# A helical minibinder against a PqqD family protein

The binder covered a surface of the target, a PqqD family protein from an Actinomycetes bacterium, made of several strands, their adjoining loops and a short stretch of helix. Exposed hydrophobic side chains lay there among aspartates and glutamates. All structures and binding outcomes described here were computed, and none was measured.

Target sequence: MEYRLRQSDLSIERLDGEIIAIDFLSGKYGSFIGPSADVLWLVQLGVPRKNWVKLLEDSFVSLPGSEELESDVDAFLQSMADLGIIEPAGELDGMVDSLPADYVRGIWTPPVYAIEDDLVDLLVIDPIHDTSDDGWPQAAPQ

Starting binder, 63 residues: QNDYGYLTDEEYEERKSIAFLEVRRIRREYRASDDPEEKQELKREAAEVIREFGEVFKAYQAQ

Computed backbone of the complex, before any changes:
Amino acid sequence: MEYRLRQSDLSIERLDGEIIAIDFLSGKYGSFIGPSADVLWLVQLGVPRKNWVKLLEDSFVSLPGSEELESDVDAFLQSMADLGIIEPAGELDGMVDSLPADYVRGIWTPPVYAIEDDLVDLLVIDPIHDTSDDGWPQAAPQ
Amino acid sequence: QNDYGYLTDEEYEERKSIAFLEVRRIRREYRASDDPEEKQELKREAAEVIREFGEVFKAYQAQ
Repeated sequence: MEYRLRQSDLSIERLDGEIIAIDFLSGKYGSFIGPSADVLWLVQLGVPRKNWVKLLEDSFVSLPGSEELESDVDAFLQSMADLGIIEPAGELDGMVDSLPADYVRGIWTPPVYAIEDDLVDLLVIDPIHDTSDDGWPQAAPQ
Repeated sequence: QNDYGYLTDEEYEERKSIAFLEVRRIRREYRASDDPEEKQELKREAAEVIREFGEVFKAYQAQ
């Protein structure tokens, strides 16, 4: 199945082997480093999945067997779809020569990521409202 | 037009880059801190950065 980034209320940036994604719909943000950053980057650029293995093989010291690799990638993509960050797409035509050389790669490991929900309550706060009404901490202790 | 006027692609990308670098810095400091008051200040700072960038994001998307 092909995926694309959700088209609305999502902002994403790659910074030195890390992707930061800010989801204005859910009020969460995510940090993706290494293999997860590479997979999400391929989704971002719309590279067809049939072309991913070559790119990964050329960039990592080694990959697991094809069944394990597909399982790792599918599990990660399912997690991103469950979070609403990616959605099913039609045919894709993105092309890249190589993965970014912004970090040193070793042996492939299953993609991992960190989603922080520390900001979810902050994003629902109206700029006009005083946070003391709802018990949200002030800049200084009350 | 919105409160920001017309945002060129270059102006938008510059504002986005600044915001994302700030979020990354704040997140790293948050993870490194063991002071509950410092962690709460960092959460407020991140929320302000994200809220401010959210206004830019909405304005750019709407034009």

The binder's first helix laid Phe20 across the target's strands and brought Lys16, Arg24, Arg27 and Arg28 up to acidic target residues. Its second helix supplied Ile50 against target Ile22 and Leu123, and Phe53 and Phe57 against target Phe24. Each step mutated the current lead, meaning the best design up to that point. Mutated positions always belong to the binder.

## Step 1: Tyr12→Asn and Arg31→Tyr

Benchmarked against the starting design, the variant with Tyr12→Asn and Arg31→Tyr ranked far lower for predicted binding. Both residues had been peripheral, Tyr12 grazing target Ser11 and Arg31 grazing target Ser31 and Glu116. The variant could not be placed reliably on the target, a result those faint contacts did not explain.

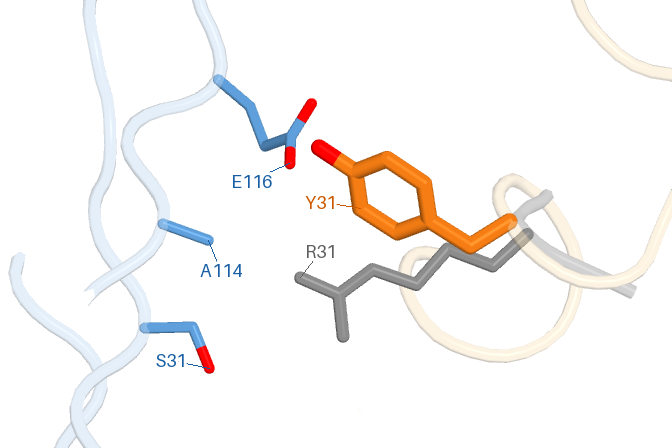
Arg31→Tyr overlaid on the lead's pose near target Ser31, Ala114 and Glu116, with the old side chain gray, the new one orange and target residues blue. The close-ups each come from a single predicted structure, whose polar contacts are dashed; some don't hold up in repeat predictions, and the text doesn't count them.

## Step 2: Arg24→Leu

Predicted binding deteriorated after Arg24→Leu. The arginine had rested against target Leu15, hydrogen-bonded to its backbone and formed a salt bridge with target Asp16. Leucine, which has no polar group, met only target Ile20. The binder shifted and picked up contacts with target Trp136, but these apparently did not make up for the lost polar anchoring.

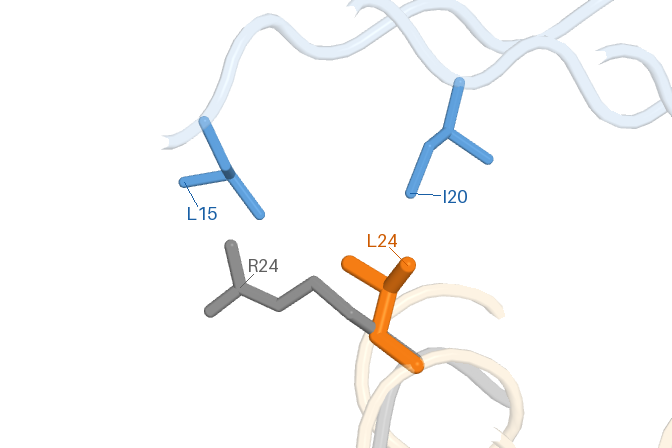
Arg24→Leu beside target Leu15 and Ile20, with the old binder overlaid on the new pose.

## Step 3: Phe20→Tyr, Arg24→Tyr and Phe57→Leu

Together, Phe20→Tyr, Arg24→Tyr and Phe57→Leu seemed highly unfavorable to modelled binding. Phe20 had covered target Ser11, Ile12, Glu13, Ile20 and Ile22, while Phe57 had met target Asp9, Ser11 and Phe24. With both altered and the charge of Arg24 gone, no dependable binding mode emerged, and the individual effects could not be separated.

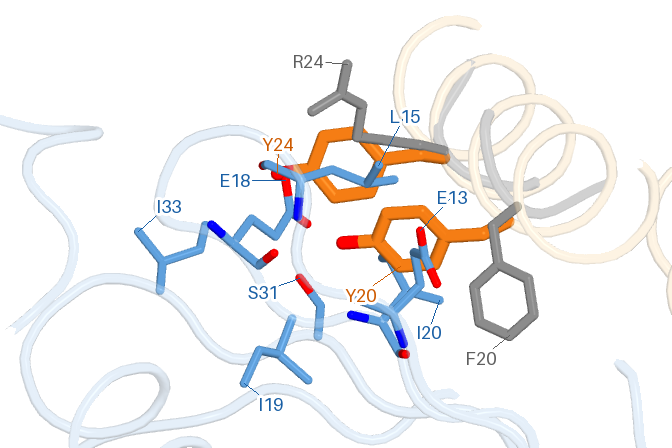
Phe20→Tyr and Arg24→Tyr overlaid on the lead's pose near target Glu13, Leu15, Glu18 and Ile20.

## Step 4: Glu13→Gln, Gln40→Glu and Ala46→Ile

In the variant with Glu13→Gln, Gln40→Glu and Ala46→Ile, predicted recognition of the target was improved. The binder's Glu13 had sat close to the target's own Glu13, and glutamine replaced that pairing of like charges with a hydrogen bond. Ala46 had only brushed target Leu119, whereas the larger isoleucine lay against target Tyr29. Position 40, on the second helix, made no lasting contact in either form.

Relieved repulsion and fuller hydrophobic packing were both plausible causes, though neither was tested alone. All three mutations were carried forward.

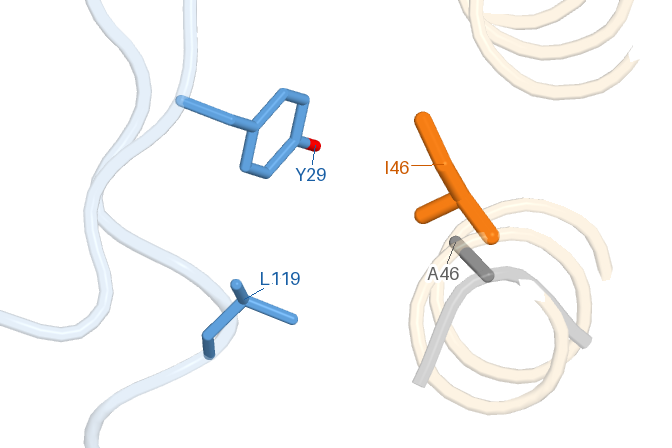
Ala46→Ile beside target Tyr29 and Leu119.

## Step 5: Arg28→Lys and Ile46→Leu

Introduced into the new lead, Arg28→Lys and Ile46→Leu were a major setback for predicted binding. Leu46 still met target Tyr29, but Lys28 did not keep the arginine's salt bridge to target Glu18. The binder moved, and its Leu21 and Arg24 lost interactions with target Leu15. Lysine's shorter reach may have mattered, as may the different branching of leucine.

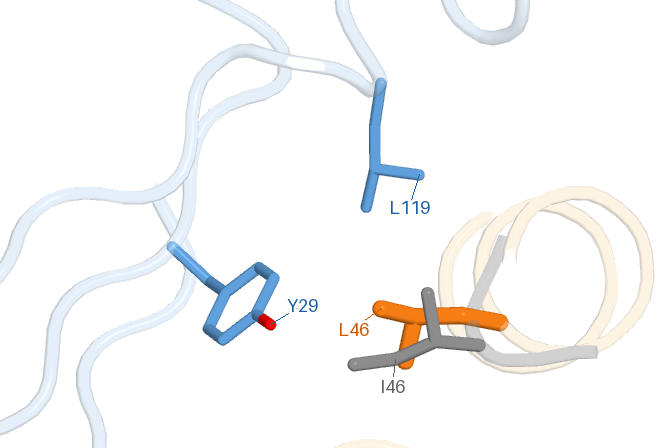
Ile46→Leu beside target Tyr29 and Leu119.

## Step 6: Phe20→Trp and Leu21→Phe

The variant with Phe20→Trp and Leu21→Phe ranked far below the current lead for computed binding. Phe20 had fitted against the strand surface around target Ile20 and Ile22, with Leu21 beside it on target Leu15. Enlarging both left the binder's placement uncertain, perhaps because this patch had too little room for the added bulk.

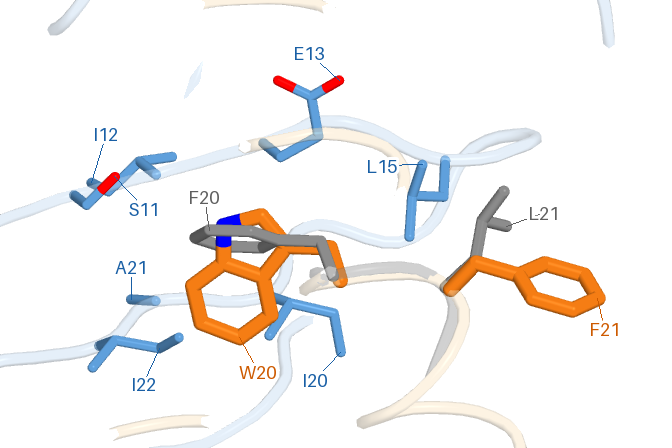
Phe20→Trp and Leu21→Phe overlaid on the lead's pose near target Glu13, Leu15, Ile20 and Ile22.

## Step 7: Ile50→Leu

Modelled binding deteriorated sharply after Ile50→Leu. Both side chains touched target Ile22 and Tyr29, but leucine exchanged target Leu119 for Leu123. That modest rearrangement hardly accounted for the size of the drop. The two residues are isomers, so the hydrophobic patch may have been sensitive to where the side chain branched.

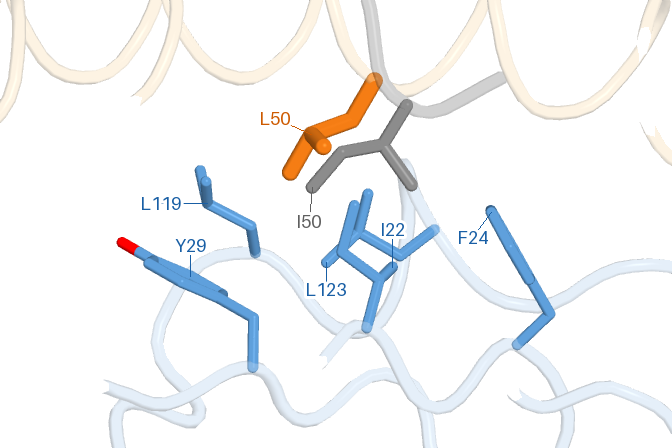
Ile50→Leu among target Ile22, Phe24, Tyr29, Leu119 and Leu123.

## Step 8: Arg28→Glu

Placed in the current lead, Arg28→Glu appeared strongly unfavorable to predicted binding. It removed the salt bridge to target Glu18 and put a negative charge where the positive one had been. No trustworthy pose was obtained, consistent with an attraction having turned into a repulsion.

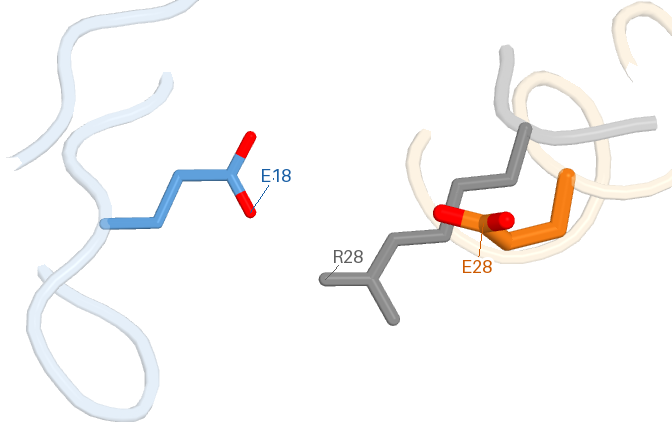
Arg28→Glu overlaid on the lead's pose near target Glu18.

## Step 9: Arg31→Lys

In the Arg31→Lys variant, computed recognition of the target was improved over the current lead. Arg31 had only skimmed target Ala114, and lysine made no persistent contact. Binder Arg27 also lost a hydrogen bond to target Ser31, so the contacts offered no explanation for the gain. Lys31 was carried forward.

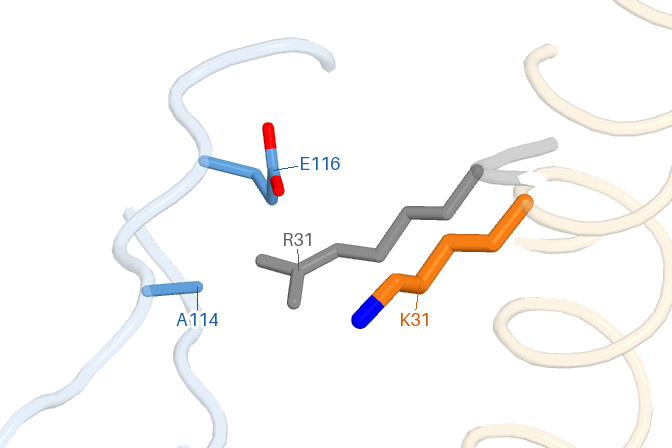
Arg31→Lys near target Ala114 and Glu116.

## Step 10: Arg24→Gln

Arg24→Gln was a severe setback for modelled binding. In the lead, the arginine lay along target Leu15, Glu18 and Ile20 while bonding to the Leu15 backbone and pairing with Asp16. Glutamine can donate hydrogen bonds but is shorter and uncharged, and this variant had no credible placement. Polarity alone seemed insufficient here.

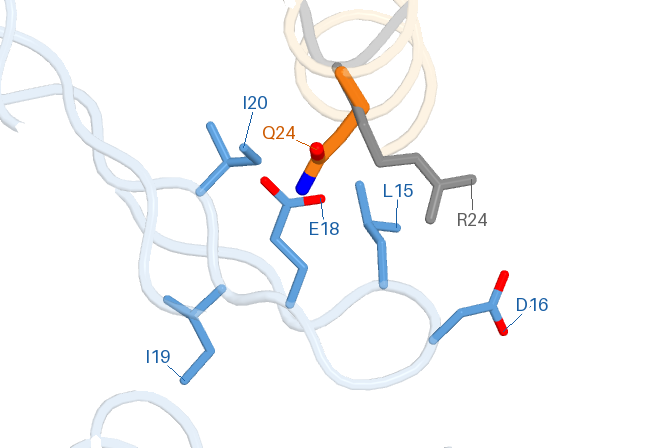
Arg24→Gln overlaid on the lead's pose near target Leu15, Asp16, Glu18 and Ile20.

## Step 11: Leu21→Lys and Lys58→His

Benchmarked against the current lead, the variant with Leu21→Lys and Lys58→His ranked higher for predicted binding. Lys21 kept the contact with target Leu15, presumably through the hydrocarbon part of its side chain, and added positive charge near an acidic loop. Lys58 had reached target Asp134 and Gly135, whereas His58 hydrogen-bonded to target Asp9 and leaned on target Phe24. Binder Arg24 also gained a salt bridge to target Glu18.

Either mutation could have supplied the benefit, and both were carried forward.

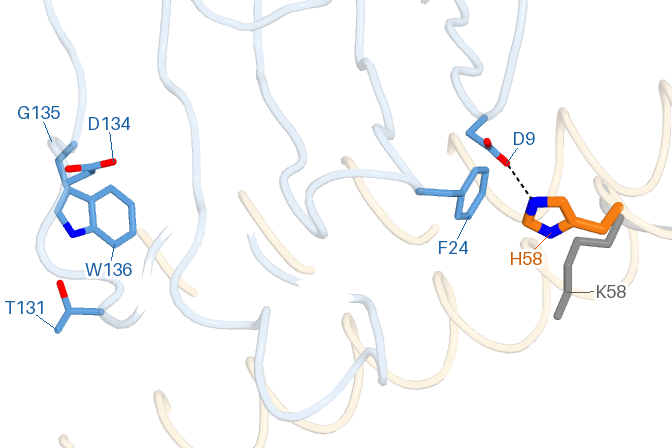
Lys58→His with target Asp9, Phe24, Asp134 and Gly135.

## Step 12: Phe20→Leu, Lys21→Leu and His58→Leu

Predicted binding fell steeply after Phe20→Leu, Lys21→Leu and His58→Leu. Leu20 retained target Glu13, Ile20 and Ile22 but no longer reached Ser11 or Ile12. Leu58 gave up the histidine's contacts, and the binder shifted. Leu21, which still touched target Leu15, had been present in earlier leads, so the losses at positions 20 and 58 were the likelier causes.

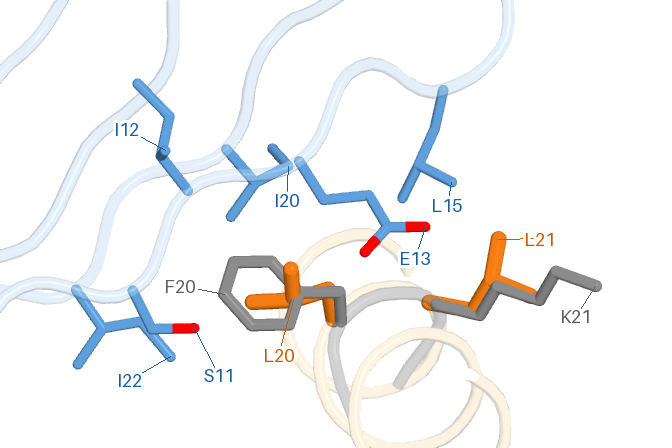
Phe20→Leu and Lys21→Leu beside target Ser11, Ile12, Glu13, Leu15, Ile20 and Ile22.

## Step 13: Ile46→Lys

Ile46→Lys seemed unfavorable to computed binding. Isoleucine had sat against target Tyr29 and Leu119. Lysine kept Tyr29, hydrogen-bonded to it and formed salt bridges with target Glu116 and Asp118, but it left Leu119, and binder Ile50 lost Tyr29. Hydrophobic packing was apparently worth more here than the new ion pairs, whose formation requires charged groups to shed water.

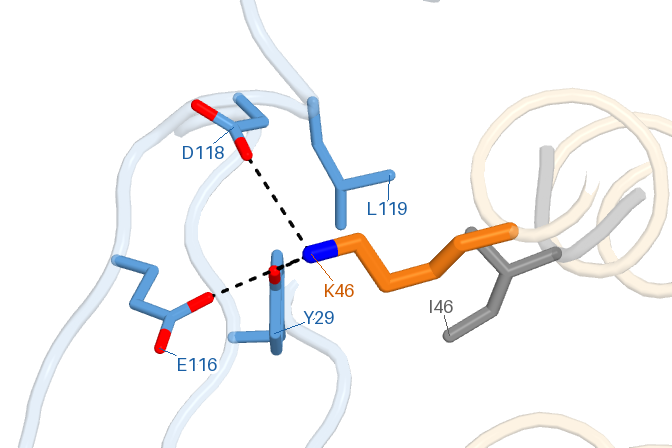
Ile46→Lys among target Tyr29, Glu116, Asp118 and Leu119.

## Step 14: Arg27→Tyr, Ile46→Val and Phe57→Trp

With Arg27→Tyr, Ile46→Val and Phe57→Trp, predicted recognition was much poorer than in the current lead. Arg27 had lain against target Tyr29 and Ser31 and paired with Glu116, Ile46 had met target Tyr29 and Leu119, and Phe57 had spanned target Asp9, Leu10, Ser11 and Phe24. The binder was displaced, and none of the replacements held a stable contact. Lost charge, reduced packing and added bulk could each have contributed.

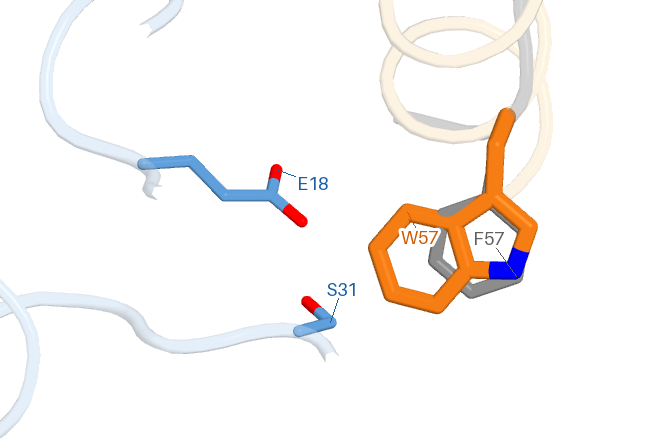
Phe57→Trp with target Glu18 and Ser31, the old binder overlaid on the new pose.

## Step 15: Ile50→Leu

Introduced into this later lead, Ile50→Leu was a setback for predicted binding, though a smaller one than in step 7. Leucine kept target Ile22, Tyr29 and Leu123 but lost target Phe24. The contact lost differed between the two backgrounds, suggesting a general preference for isoleucine's shape over any one interaction.

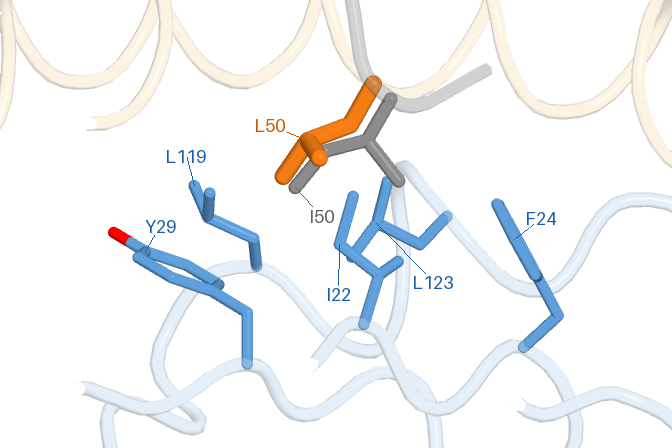
Ile50→Leu with target Ile22, Phe24, Tyr29, Leu119 and Leu123.

## Step 16: Arg28→Asn and Ala47→Met

The variant with Arg28→Asn and Ala47→Met ranked lower than the current lead for modelled binding. Asn28 did not engage target Glu18, and binder Arg27 switched to that residue from target Glu116. Met47, despite its size, only grazed target Leu122, against which alanine had sat closely. Binder Arg24 also lost its backbone hydrogen bond. The rearranged salt bridges may have compensated only in part.

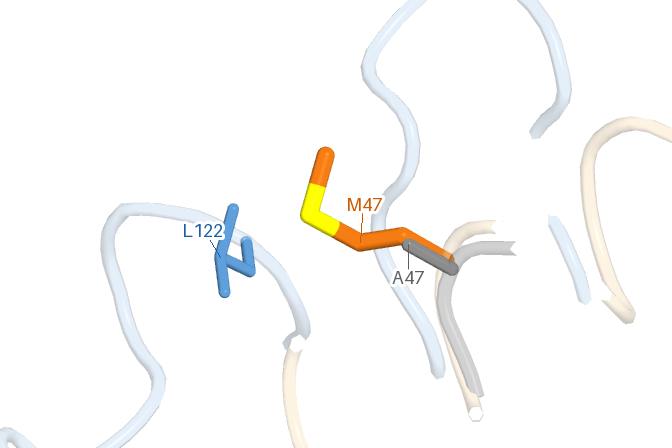
Ala47→Met beside target Leu122, with the old binder overlaid on the new pose.

## Step 17: Lys16→Glu, Arg24→Ile and Lys43→Arg

Computed binding deteriorated greatly after Lys16→Glu, Arg24→Ile and Lys43→Arg. Lys16 had paired with target Glu13 and bonded to the target's Ile12 backbone. Glu16 found a hydrogen bond to target Ser11 but now faced a like charge. Ile24 kept only nonpolar contacts with target Leu15 and Ile20. Arg43 gained salt bridges to target Glu116 and Asp118, which seemingly could not offset the losses along the first helix.

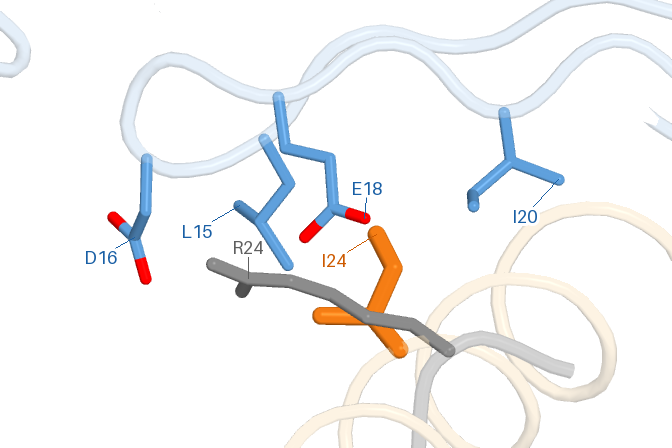
Arg24→Ile beside target Leu15, Asp16, Glu18 and Ile20.

## Step 18: Arg24→Lys, Lys43→Met and Phe57→Leu

In combination, Arg24→Lys, Lys43→Met and Phe57→Leu appeared very unfavorable to predicted binding. Lys24 retained only the salt bridge to target Glu18, suggesting that charge alone could not reproduce the interactions of arginine's broad guanidinium group. Met43 touched target Asp118 and Leu119 as lysine had, while Leu57 kept only target Phe24. Binder Arg28 and His58 lost contacts too, and no single mutation could be blamed.

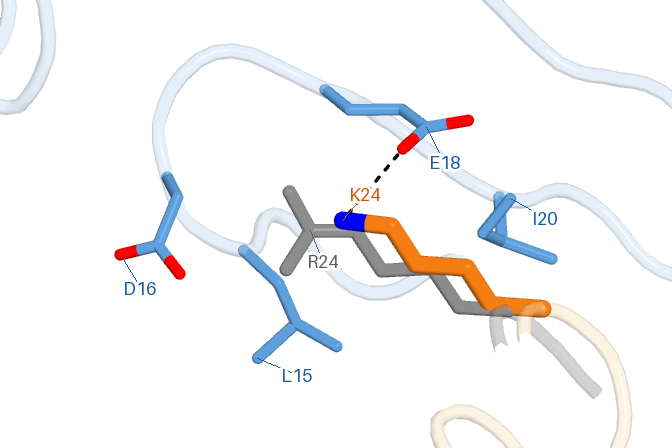
Arg24→Lys beside target Leu15, Asp16, Glu18 and Ile20.

## The final design

The best design overall was the lead from step 11, carrying Glu13→Gln, Leu21→Lys, Arg31→Lys, Gln40→Glu, Ala46→Ile and Lys58→His. It ranked far above the start for predicted binding, and its interface was modelled with confidence.

Final binder: QNDYGYLTDEEYQERKSIAFKEVRRIRREYKASDDPEEKEELKREIAEVIREFGEVFHAYQAQ

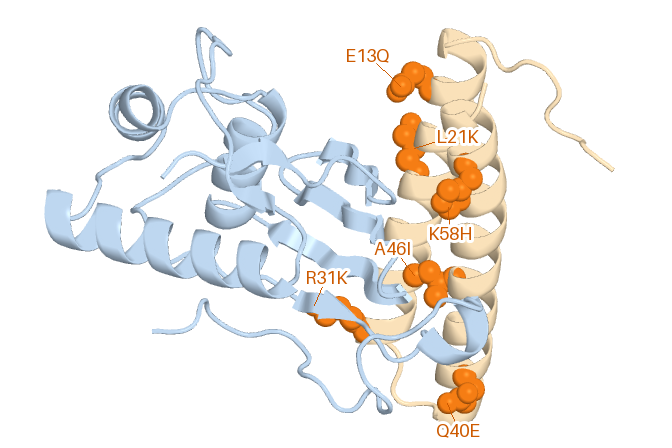
The whole final complex, with the target pale blue, the binder pale orange and side chains that differ from the start as orange spheres.

## What this target wants from a binder

The predictions favored positive side chains along the first helix, facing the target's acids: Lys16 at target Glu13, Arg24 at target Asp16 and Glu18, Arg27 at target Glu116, and Arg28 at target Glu18. The evidence was strongest for Arg24, which combined charge, packing and a backbone hydrogen bond, and for Arg28. Every variant that replaced either ranked lower.

For the hydrophobic surface around target Ile22, Phe24, Tyr29 and Leu119, the predictions favored isoleucine at binder positions 46 and 50 and phenylalanine at 20 and 57, although those phenylalanines were never changed alone. At the margins, the preferred design had neutral Gln13, Lys21 over target Leu15, Lys31, small Ala47 against target Leu122, and His58 between target Asp9 and Phe24.

The models argued against placing acids opposite target Glu13 or Glu18, resizing the interface phenylalanines, and trading hydrophobic packing at position 46 for salt bridges. Even a conservative swap, isoleucine to leucine at position 50, was predicted to weaken binding.